The target is a transcriptional regulator of the XRE family, or possibly a single domain of one, and the binder is an antibody Fv.

Target sequence: MAITYKPLLKLLVERGMKKMDLRTELSLGPSTIAKFDKGEYVSLEVIEKLCAFFDVQPNDIIEYVKEQEG

Starting Fv: VH: QVQLVQSGAEVKKPGSSVKVSCKASGGSFSDYAISWVRQAPGQGLEWMGGILPKHDIINYAQKFQGRVTITADESTSTAYMELSSLRSEDTAVYYCARHSKRTFNGSGMAIWGQGTMVTVSS VL: DIQMTQSPSTLSASVGDRVTITCRASQSIKDDLAWYQQKPGKAPKLLIYKASNLQSGVPSRFSGSGSGTEFTLTISSLQPDDFATYYCQQSFIFRLTFGGGTKVEIK

Co-folded model of the target and the binder:
């Protein structure tokens, strides 16, 4: 997958938070949290919730990693 | 001009619950973070929790986790704080406050309600 | 959670004095700090947000400075209206915390 959640993980560290805090404070399900670890897609609604909670823009949550040729 | 008007003073017995309302008038409600802050007589300010009404994101201070419930009704522009299993130590003035931003981060509580005195006595 | 420590807890001052109140965070909060003034029987009033930004309607004798873990609120020339209790508050992480307060009393 070309989308990474590395920015979100950095943001959590900066704010003294763990991924479990996203479950409890934003009411995100366990499957959503697992997608961050597995590098799987989440809905834009989840991205919006994270942006609202942290007062940031989507590029502070996700990053597109351009795939290399050959 | 936005004002926050809280419900009136309450006298409660130990073990009961109290629900305080905070009605916004004169402006937008759902676009701003709302916090609840209490102050026991002669003591400092204590953040209890808050809500981002637009996204229904609710955060509680760890001390109150499990005893406090914060909600909002966007149709009436009213936030609520319910504190259960009241003890004498819960005697305090309870304030609602609106942040200047839609989130808690980097914002100040610019608009405050008048406060609601809750007295817990036998 | 982030602990906020204010000092002094009480200070006595005269009208015209320069007053400085200190707030220390248990970890870096960048500049996500607010200052409030509270008079007996009244709700708190926001003075400073983001460490140094003066809230609208607050007299220019109030100023804030600092970043990271150390912050100050300064009143350049104390006025009779400034005898009150002052609180700092961090807004860096989702569980907000206040300092213990500094009561400014007439000398």
């Amino acid at each position: 997958m070309a989308i990474t959640y590395k920015p979100l993980l950095k943001l959590l560290v900066e704010r003294g938070m763990k991924k479990m805090d996203l479950r409890t404070e934003l009411s995100l399900g366990p499957s959503t949290i697992a997608k961050f670890d597995k590098g799987e897609y989440v809905s834009l609604e989840v991205i919006e919730k994270l942006c609202a909670f942290f007062d940031v823009q989507p590029n502070d949550i996700i990053e597109y990693v351009k795939e290399q040729e050959g | 001009q936005v004002q926050l008007v809280q419900s009136g003073a309450e006298v409660k017995k130990p073990g009961s619950s109290v629900k305080v309302s905070c009605k916004a008038s004169g402006g937008s409600f759902s676009d701003y973070a709302i916090s609840w802050v209490r102050q026991a007589p002669g003591q400092g300010l204590e953040w209890m929790g808050g809500i981002l009404p637009k996204h229904d994101i609710i955060n509680y201070a760890q001390k109150f986790q499990g005893r406090v419930t914060i909600t909002a009704d966007e149709s009436t522009s009213t936030a609520y704080m319910e504190l259960s299993s009241l003890r004498s130590e819960d005697t305090a003035v309870y304030y609602c406050a609106r942040h200047s931003k839609r989130t808690f981060n980097g914002s100040g509580m610019a608009i405050w309600g008048q406060g609601t005195m809750v007295t817990v006595s036998s | 959670d982030i602990q906020m420590t204010q000092s002094p807890s009480t200070l006595s001052a005269s009208v015209g004095d320069r007053v400085t109140i200190t707030c220390r965070a248990s970890q870096s909060i960048k500049d996500d700090l607010a200052w409030y003034q509270q008079k007996p029987g009244k709700a708190p009033k926001l003075l400073i947000y983001k460490a140094s930004n003066l809230q609208s309607g607050v007299p220019s004798r109030f100023s804030g400075s600092g970043s990271g873990t150390e912050f100050t609120l300064t009143i350049s020339s104390l006025q009779p209206d400034d005898f009150a209790t002052y609180y700092c508050q961090q807004s860096f992480i989702f569980r907000l915390t206040f300092g213990g307060g500094t009561k400014v009393e007439i000398k």

The site is mostly helical. It takes in Glu14 to Met17, Asp21, Thr24 to Ser27 and much of Glu48 to Asp55, mixing charged and hydrophobic side chains. Antibody residues always carry VH or VL here and are numbered sequentially along each chain; unlabelled residues are the target's.

Every structure and outcome comes from computation, and none has been confirmed by experiment. Each design is compared with its parent, the best design up to that point. The starting Fv cannot be placed reliably on the target.

## Design 1: VL D32Y

The VL D32Y variant is predicted to bind more tightly than the starting Fv. A pose can now be assigned, with this CDR-L1 tyrosine just brushing Arg15 and Asp55. Such light contact hardly explains the gain, though removing a carboxylate near Asp55 may relieve repulsion. This design becomes the parent.

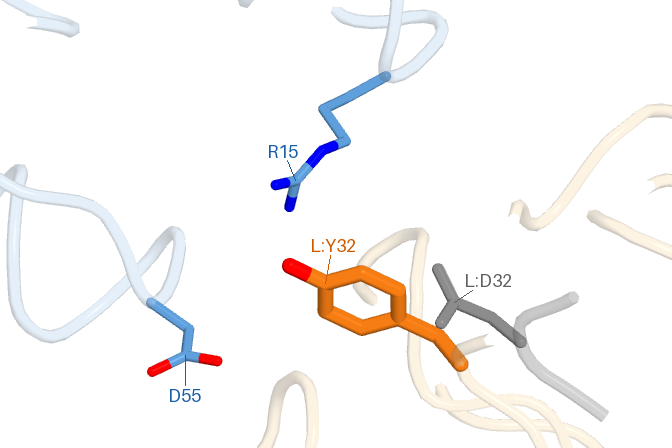
VL D32Y beside Arg15 and Asp55, with the old side chain gray, the new one orange and target residues blue. These views use one predicted model apiece and draw its polar contacts as dashes; the text goes by what most predictions agree on, which may be fewer bonds.

## Design 2: VH D56Q/VL R95F

The complex bearing VH D56Q/VL R95F is expected to be looser than the parent's. In the parent, VL Arg95 in CDR-L3 forms a salt bridge with Glu25, while VH Asp56 in CDR-H2 grazes Ser27 and Lys49. The variant has no reliable pose. Losing the ion pair may matter, but the replacements cannot be judged separately, and both are dropped.

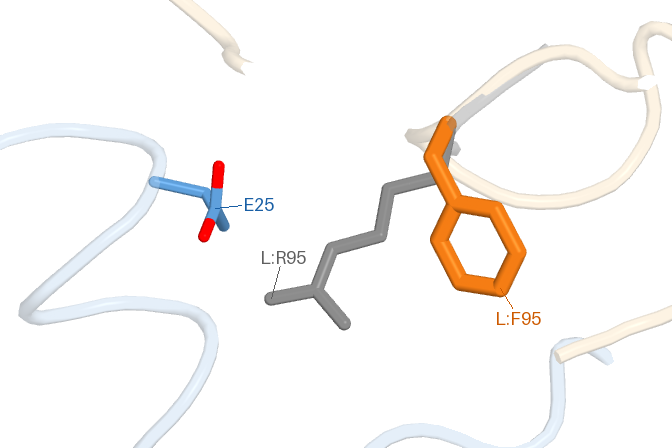
VL R95F, shown with Glu25.

## Design 3: VH N59H/VL K30H

VH N59H/VL K30H is modelled as an affinity-reducing change. VH Asn59 in CDR-H2 hydrogen-bonds to the backbone and side chain of Glu25, and VL Lys30 in CDR-L1 pairs with Glu14. With the histidines, placement becomes uncertain. A mostly neutral imidazole plausibly reproduces neither the amide's geometry nor the lysine's charge, so either could be responsible. The parent stays.

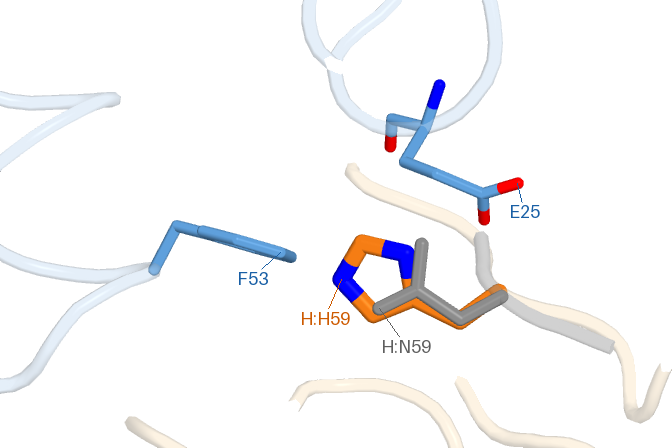
VH N59H near Glu25 and Phe53.

## Design 4: VH I58L

As a result of VH I58L, predicted affinity is lost. VH Ile58 in CDR-H2 only skims Glu25, yet its isomer leaves the Fv without a dependable pose. The contacts do not explain this; perhaps β-branching helps hold the local backbone. Isoleucine is retained.

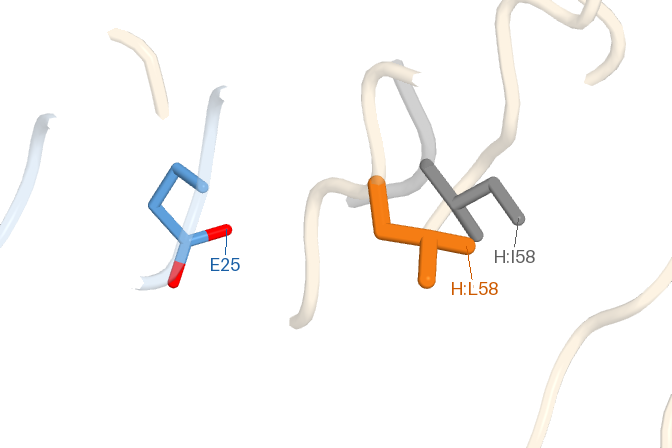
VH I58L beside Glu25.

## Design 5: VL I93S

The VL I93S variant is predicted to bind less tightly than the parent. The CDR-L3 isoleucine rests against Arg15, whereas serine finds no steady partner, and neighbouring VL Phe92 loses its packing with Glu14. VH His55 picks up contacts with Glu48 and Lys49, apparently without compensating. Serine is probably too small to cover the arginine's aliphatic stem, and it is not kept.

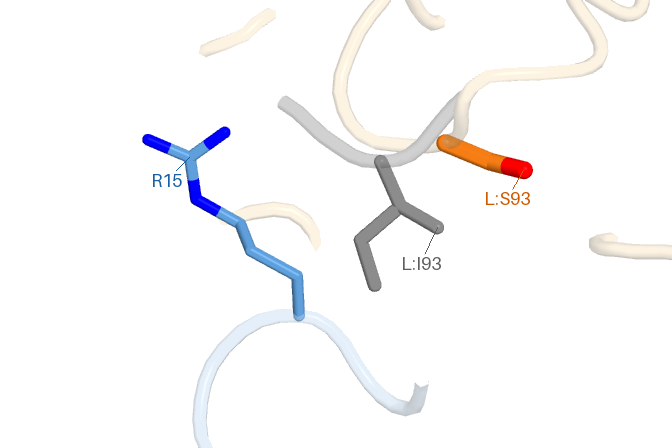
VL I93S, shown with Arg15.

## Design 6: VL F94I

With VL F94I, the computed complex is looser than the parent's. VL Phe94 in CDR-L3 lies against Met17, Glu25 and Phe53, spanning separate stretches of the target chain. The isoleucine variant cannot be placed with confidence, which suggests that this position needs the ring's reach and flat face as well as its hydrophobicity. Phenylalanine stays.

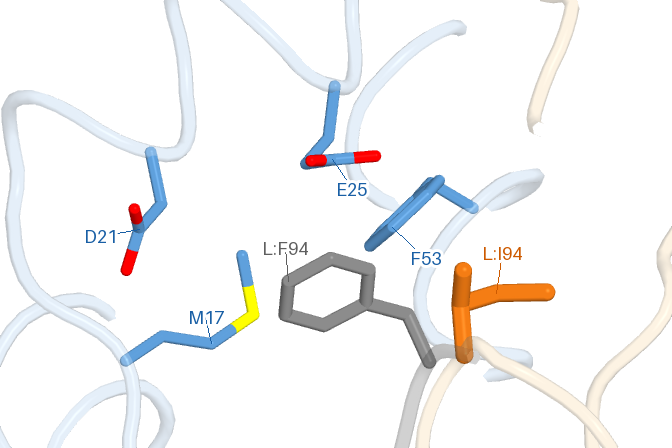
VL F94I among Met17, Asp21, Glu25 and Phe53.

## Design 7: VH H55Y

VH H55Y is predicted to be a strongly affinity-enhancing change. The CDR-H2 histidine sits against Glu48 and Ala52. Tyrosine keeps that packing, extends it to Lys49, hydrogen-bonds to Glu48 and bonds to Lys49 through its own backbone. The longer, hydroxyl-tipped ring seems well matched to this helix face.

Elsewhere, the VH Asp56 backbone bonds to Ser27, VH Thr103 shifts its packing from Asp55 to Ala52, and VH Asn105 bonds to the Phe53 backbone. The salt bridge from VL Arg95 to Glu25 disappears, so it looks dispensable here. This is the new parent.

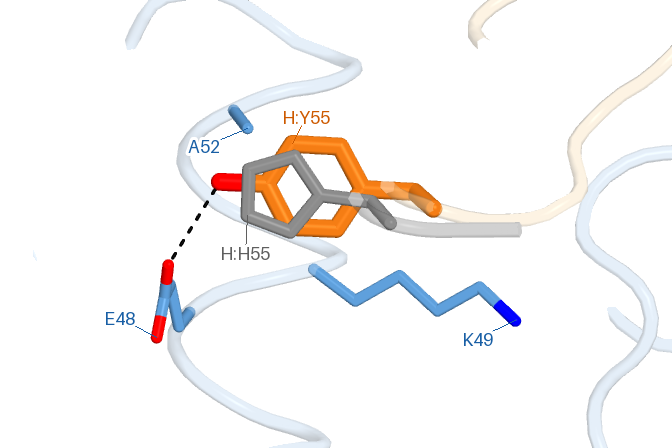
VH H55Y with Glu48, Lys49 and Ala52.

## Design 8: VH N59V

VH N59V costs predicted affinity. Valine cannot make the amide's hydrogen bonds to Glu25 and only brushes that residue and Phe53. The VH Asp56 bond to Ser27 and the VH Asn105 packing against Phe54 also go. VL Arg95 regains its salt bridge to Glu25, but this seems a poor exchange for the asparagine, which is retained.

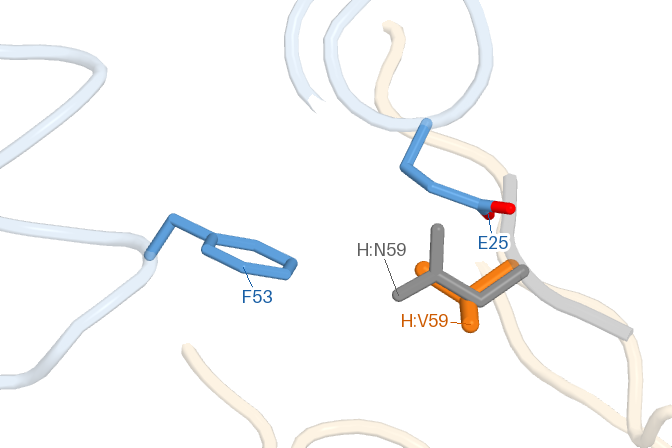
VH N59V near Glu25 and Phe53.

## Design 9: VH Y55H/VL F94A

The VH Y55H/VL F94A variant is expected to bind far less tightly than the parent, and its pose is unresolved. One replacement undoes the tyrosine at Glu48 and Lys49. The other strips the ring that covers Met17, Glu25 and Phe53 from a residue whose backbone also bonds to that of Arg15. Designs 6 and 7 suggest that both contribute, and neither is kept.

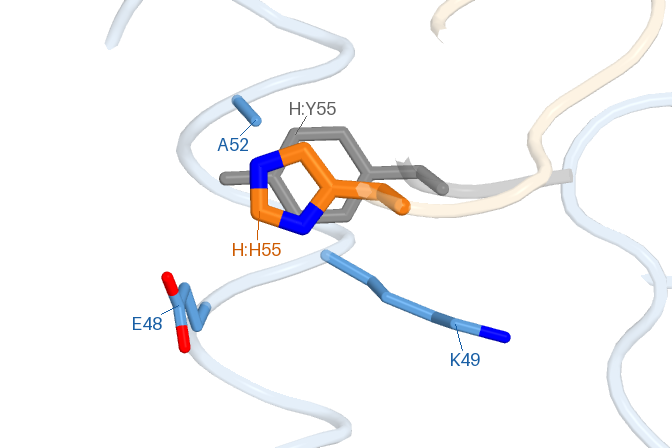
VH Y55H with Glu48, Lys49 and Ala52.

## Design 10: VH I58K

The complex bearing VH I58K is modelled as looser than the parent's. Like isoleucine, lysine merely grazes Glu25, and no salt bridge forms. Meanwhile VH Tyr55 loses its backbone bond to Lys49, and VH Asn105 its packing against Phe54. Together with the leucine result, this hints that VH Ile58 helps position other residues. The parent stands.

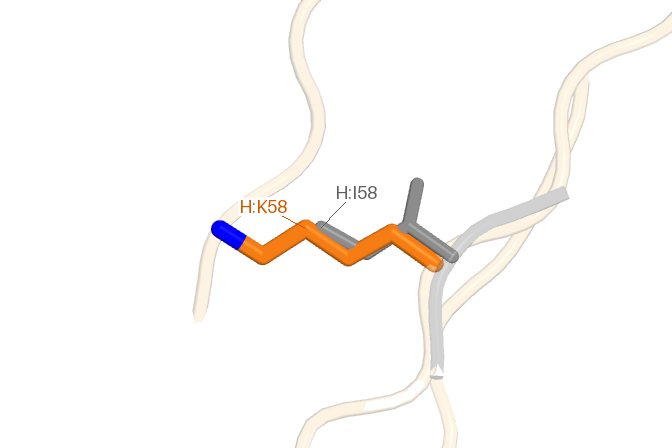
VH I58K, with no target residue near enough to draw.

## Design 11: VH N105A

VH N105A is computed to be an affinity-enhancing change. The CDR-H3 asparagine bonds to the Phe53 backbone and leans on Phe54, while alanine makes only glancing contact with Arg15, Phe53, Phe54 and Asp55. The contacts do not account for the gain. Possibly, desolvating an amide beside these rings costs more than its hydrogen bond returns. Alanine is carried forward.

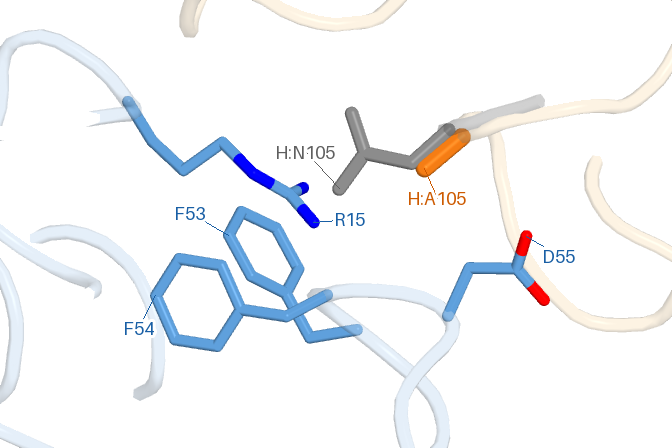
VH N105A among Arg15, Phe53, Phe54 and Asp55.

## Design 12: VH K54Y/VL F92M

As a result of VH K54Y/VL F92M, much predicted affinity is lost. Direct contacts change little: VH position 54 in CDR-H2 still skims Glu48, and VL position 92 in CDR-L3 still lies against Glu14 and Arg15. However, VL Phe94 loses its backbone bond with Arg15, and VL Lys30 comes close to that arginine's like charge. This disturbance may explain the loss, though it cannot be assigned to either replacement. Both are discarded.

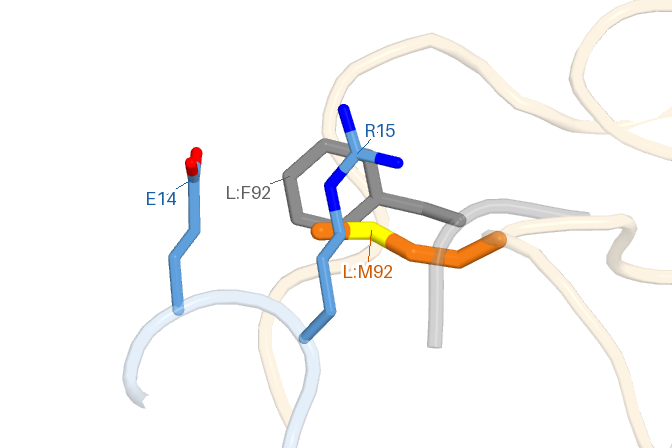
VL F92M beside Glu14 and Arg15.

## Design 13: VH L52F/A105L

The VH L52F/A105L variant is predicted to bind more tightly than the parent. VH position 52 in CDR-H2 stays peripheral, trading faint contact with Phe53 for faint contact with Ala52. VH Leu105 settles against Phe53 and Phe54, which alanine scarcely reached, and makes a main-chain hydrogen bond with Phe53.

Around it, VH Phe104 gains a main-chain bond with Ala52, VH Asn59 meets Phe53, and VH Thr103 meets Asp55. VH Thr103 gives up its bonds to the Ala52 and Phe53 backbones, and VL Tyr32 loses one to Asp55. A larger nonpolar side chain against the rings is an attractive explanation, but no variant isolates it. Both replacements enter the parent.

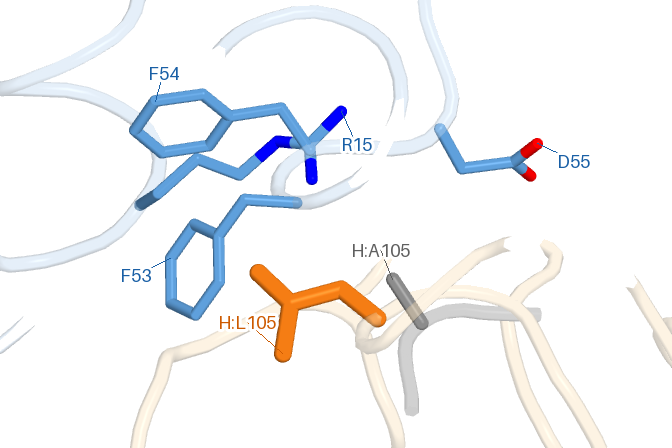
VH A105L among Arg15, Phe53, Phe54 and Asp55.

## Design 14: VH F104V

The complex with VH F104V is expected to be far looser than the parent's. Valine preserves this CDR-H3 residue's main-chain bond with Ala52 and its contact with Phe53. But VH Asn59 loses its hold on both Glu25 and Phe53, while VL Tyr32 gains a bond to Arg15. The ring's bulk may therefore help organize the surrounding interface. Phenylalanine remains.

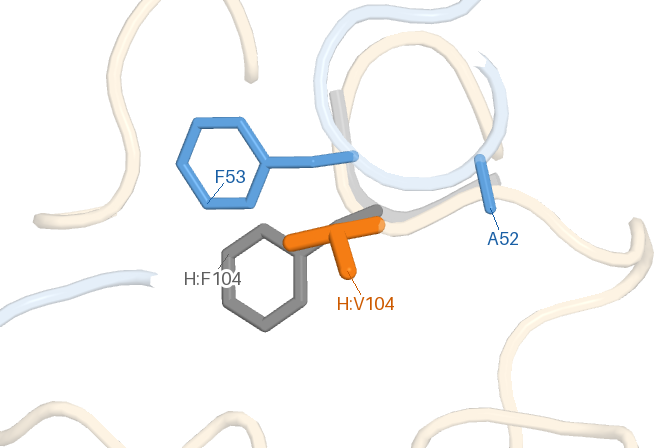
VH F104V beside Ala52 and Phe53.

## Design 15: VL I93R

VL I93R is modelled as an affinity-reducing change. Arginine still lies against Arg15 and adds a hydrogen bond to its backbone. New contacts appear elsewhere too, including a salt bridge from VL Lys50 to Asp55. Yet VL Phe94 loses its main-chain bond with Arg15 and its packing against Gly16. That loss, perhaps with repulsion between the arginines, seems to outweigh the additions. The parent is unchanged.

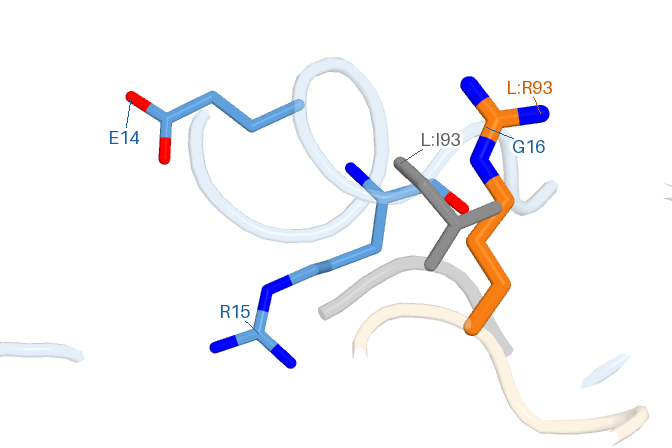
VL I93R with Glu14, Arg15 and Gly16.

## Design 16: VH Y55A

With VH Y55A, predicted affinity falls sharply. A methyl group can neither span Glu48, Lys49 and Ala52 nor hydrogen-bond to the glutamate, and no trustworthy pose remains. With histidine also trailing tyrosine, the phenolic side chain looks like an anchor, and it is kept.

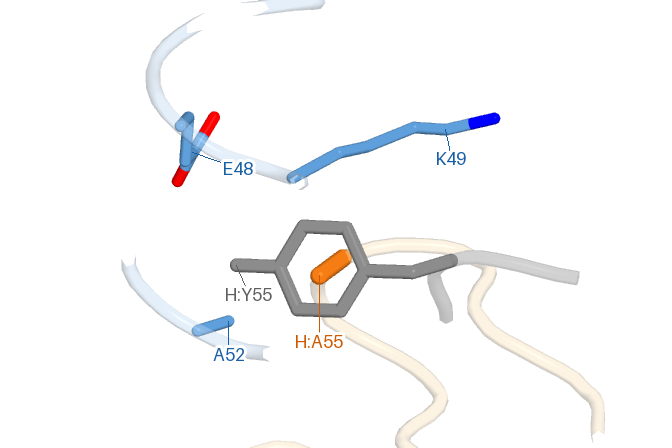
VH Y55A with Glu48, Lys49 and Ala52.

## Design 17: VH T103F/G106H

The VH T103F/G106H variant is computed to bind far less tightly than the parent. In the parent's CDR-H3, VH Thr103 sits against Ala52 and Asp55, and VH Gly106 just reaches Asp55. The variant cannot be reliably placed. Added bulk may crowd the loop, or its backbone may need glycine; the pair does not distinguish these possibilities. Neither replacement is adopted.

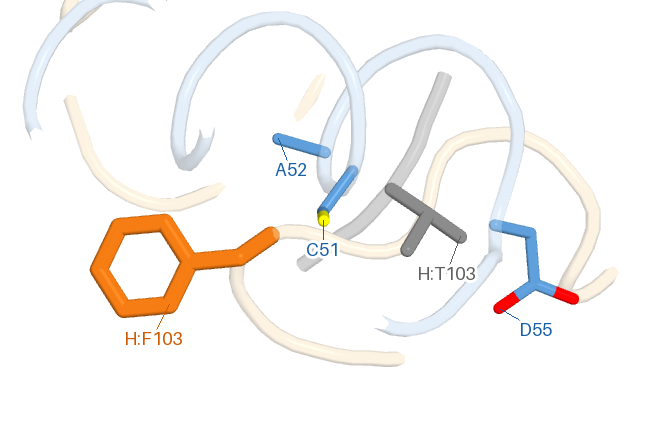
VH T103F laid onto the parent's pose, with Cys51, Ala52 and Asp55.

## What this target wants

The best overall is design 13, which carries VH L52F/H55Y/N105L and VL D32Y relative to the start. It has a confidently modelled interface and is predicted to bind far more tightly than the starting Fv.

Final Fv: VH: QVQLVQSGAEVKKPGSSVKVSCKASGGSFSDYAISWVRQAPGQGLEWMGGIFPKYDIINYAQKFQGRVTITADESTSTAYMELSSLRSEDTAVYYCARHSKRTFLGSGMAIWGQGTMVTVSS VL: DIQMTQSPSTLSASVGDRVTITCRASQSIKDYLAWYQQKPGKAPKLLIYKASNLQSGVPSRFSGSGSGTEFTLTISSLQPDDFATYYCQQSFIFRLTFGGGTKVEIK

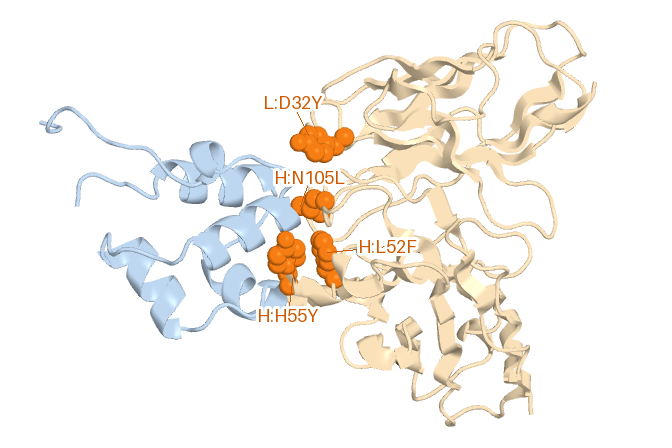
The whole final complex, with the target pale blue, the binder pale orange and side chains that differ from the start as orange spheres.

The predictions favor a hydrophobic surround for Phe53, supplied by VH Ile57, VH Phe104, VH Leu105 and VL Phe94. Both phenylalanines fare better than the aliphatic substitutes tried, while VH position 105 appears to prefer a nonpolar side chain. Main-chain hydrogen bonds tie CDR-H3 to Ala52 and Phe53, and CDR-L3 to Arg15.

In CDR-H2, they favor tyrosine at VH position 55, lying across Glu48, Lys49 and Ala52, and asparagine at VH position 59 to bond with Glu25. Around Glu14 and Arg15, they favor nonpolar packing from VL Phe92 and VL Ile93. VL Lys30 and VH Lys101 supply positive partners for Glu14 and Asp55 respectively, and tyrosine is preferred to aspartate at VL position 32, beside Asp55.

They argue against shrinking the aromatic anchors, putting polar residues at VL position 93, or enlarging VH positions 103 and 106 together. Even VH Ile58, which hardly meets the target, is best left alone. An extra salt bridge is also no reason to accept a replacement that breaks the hydrogen bonds already holding Glu25 or Arg15.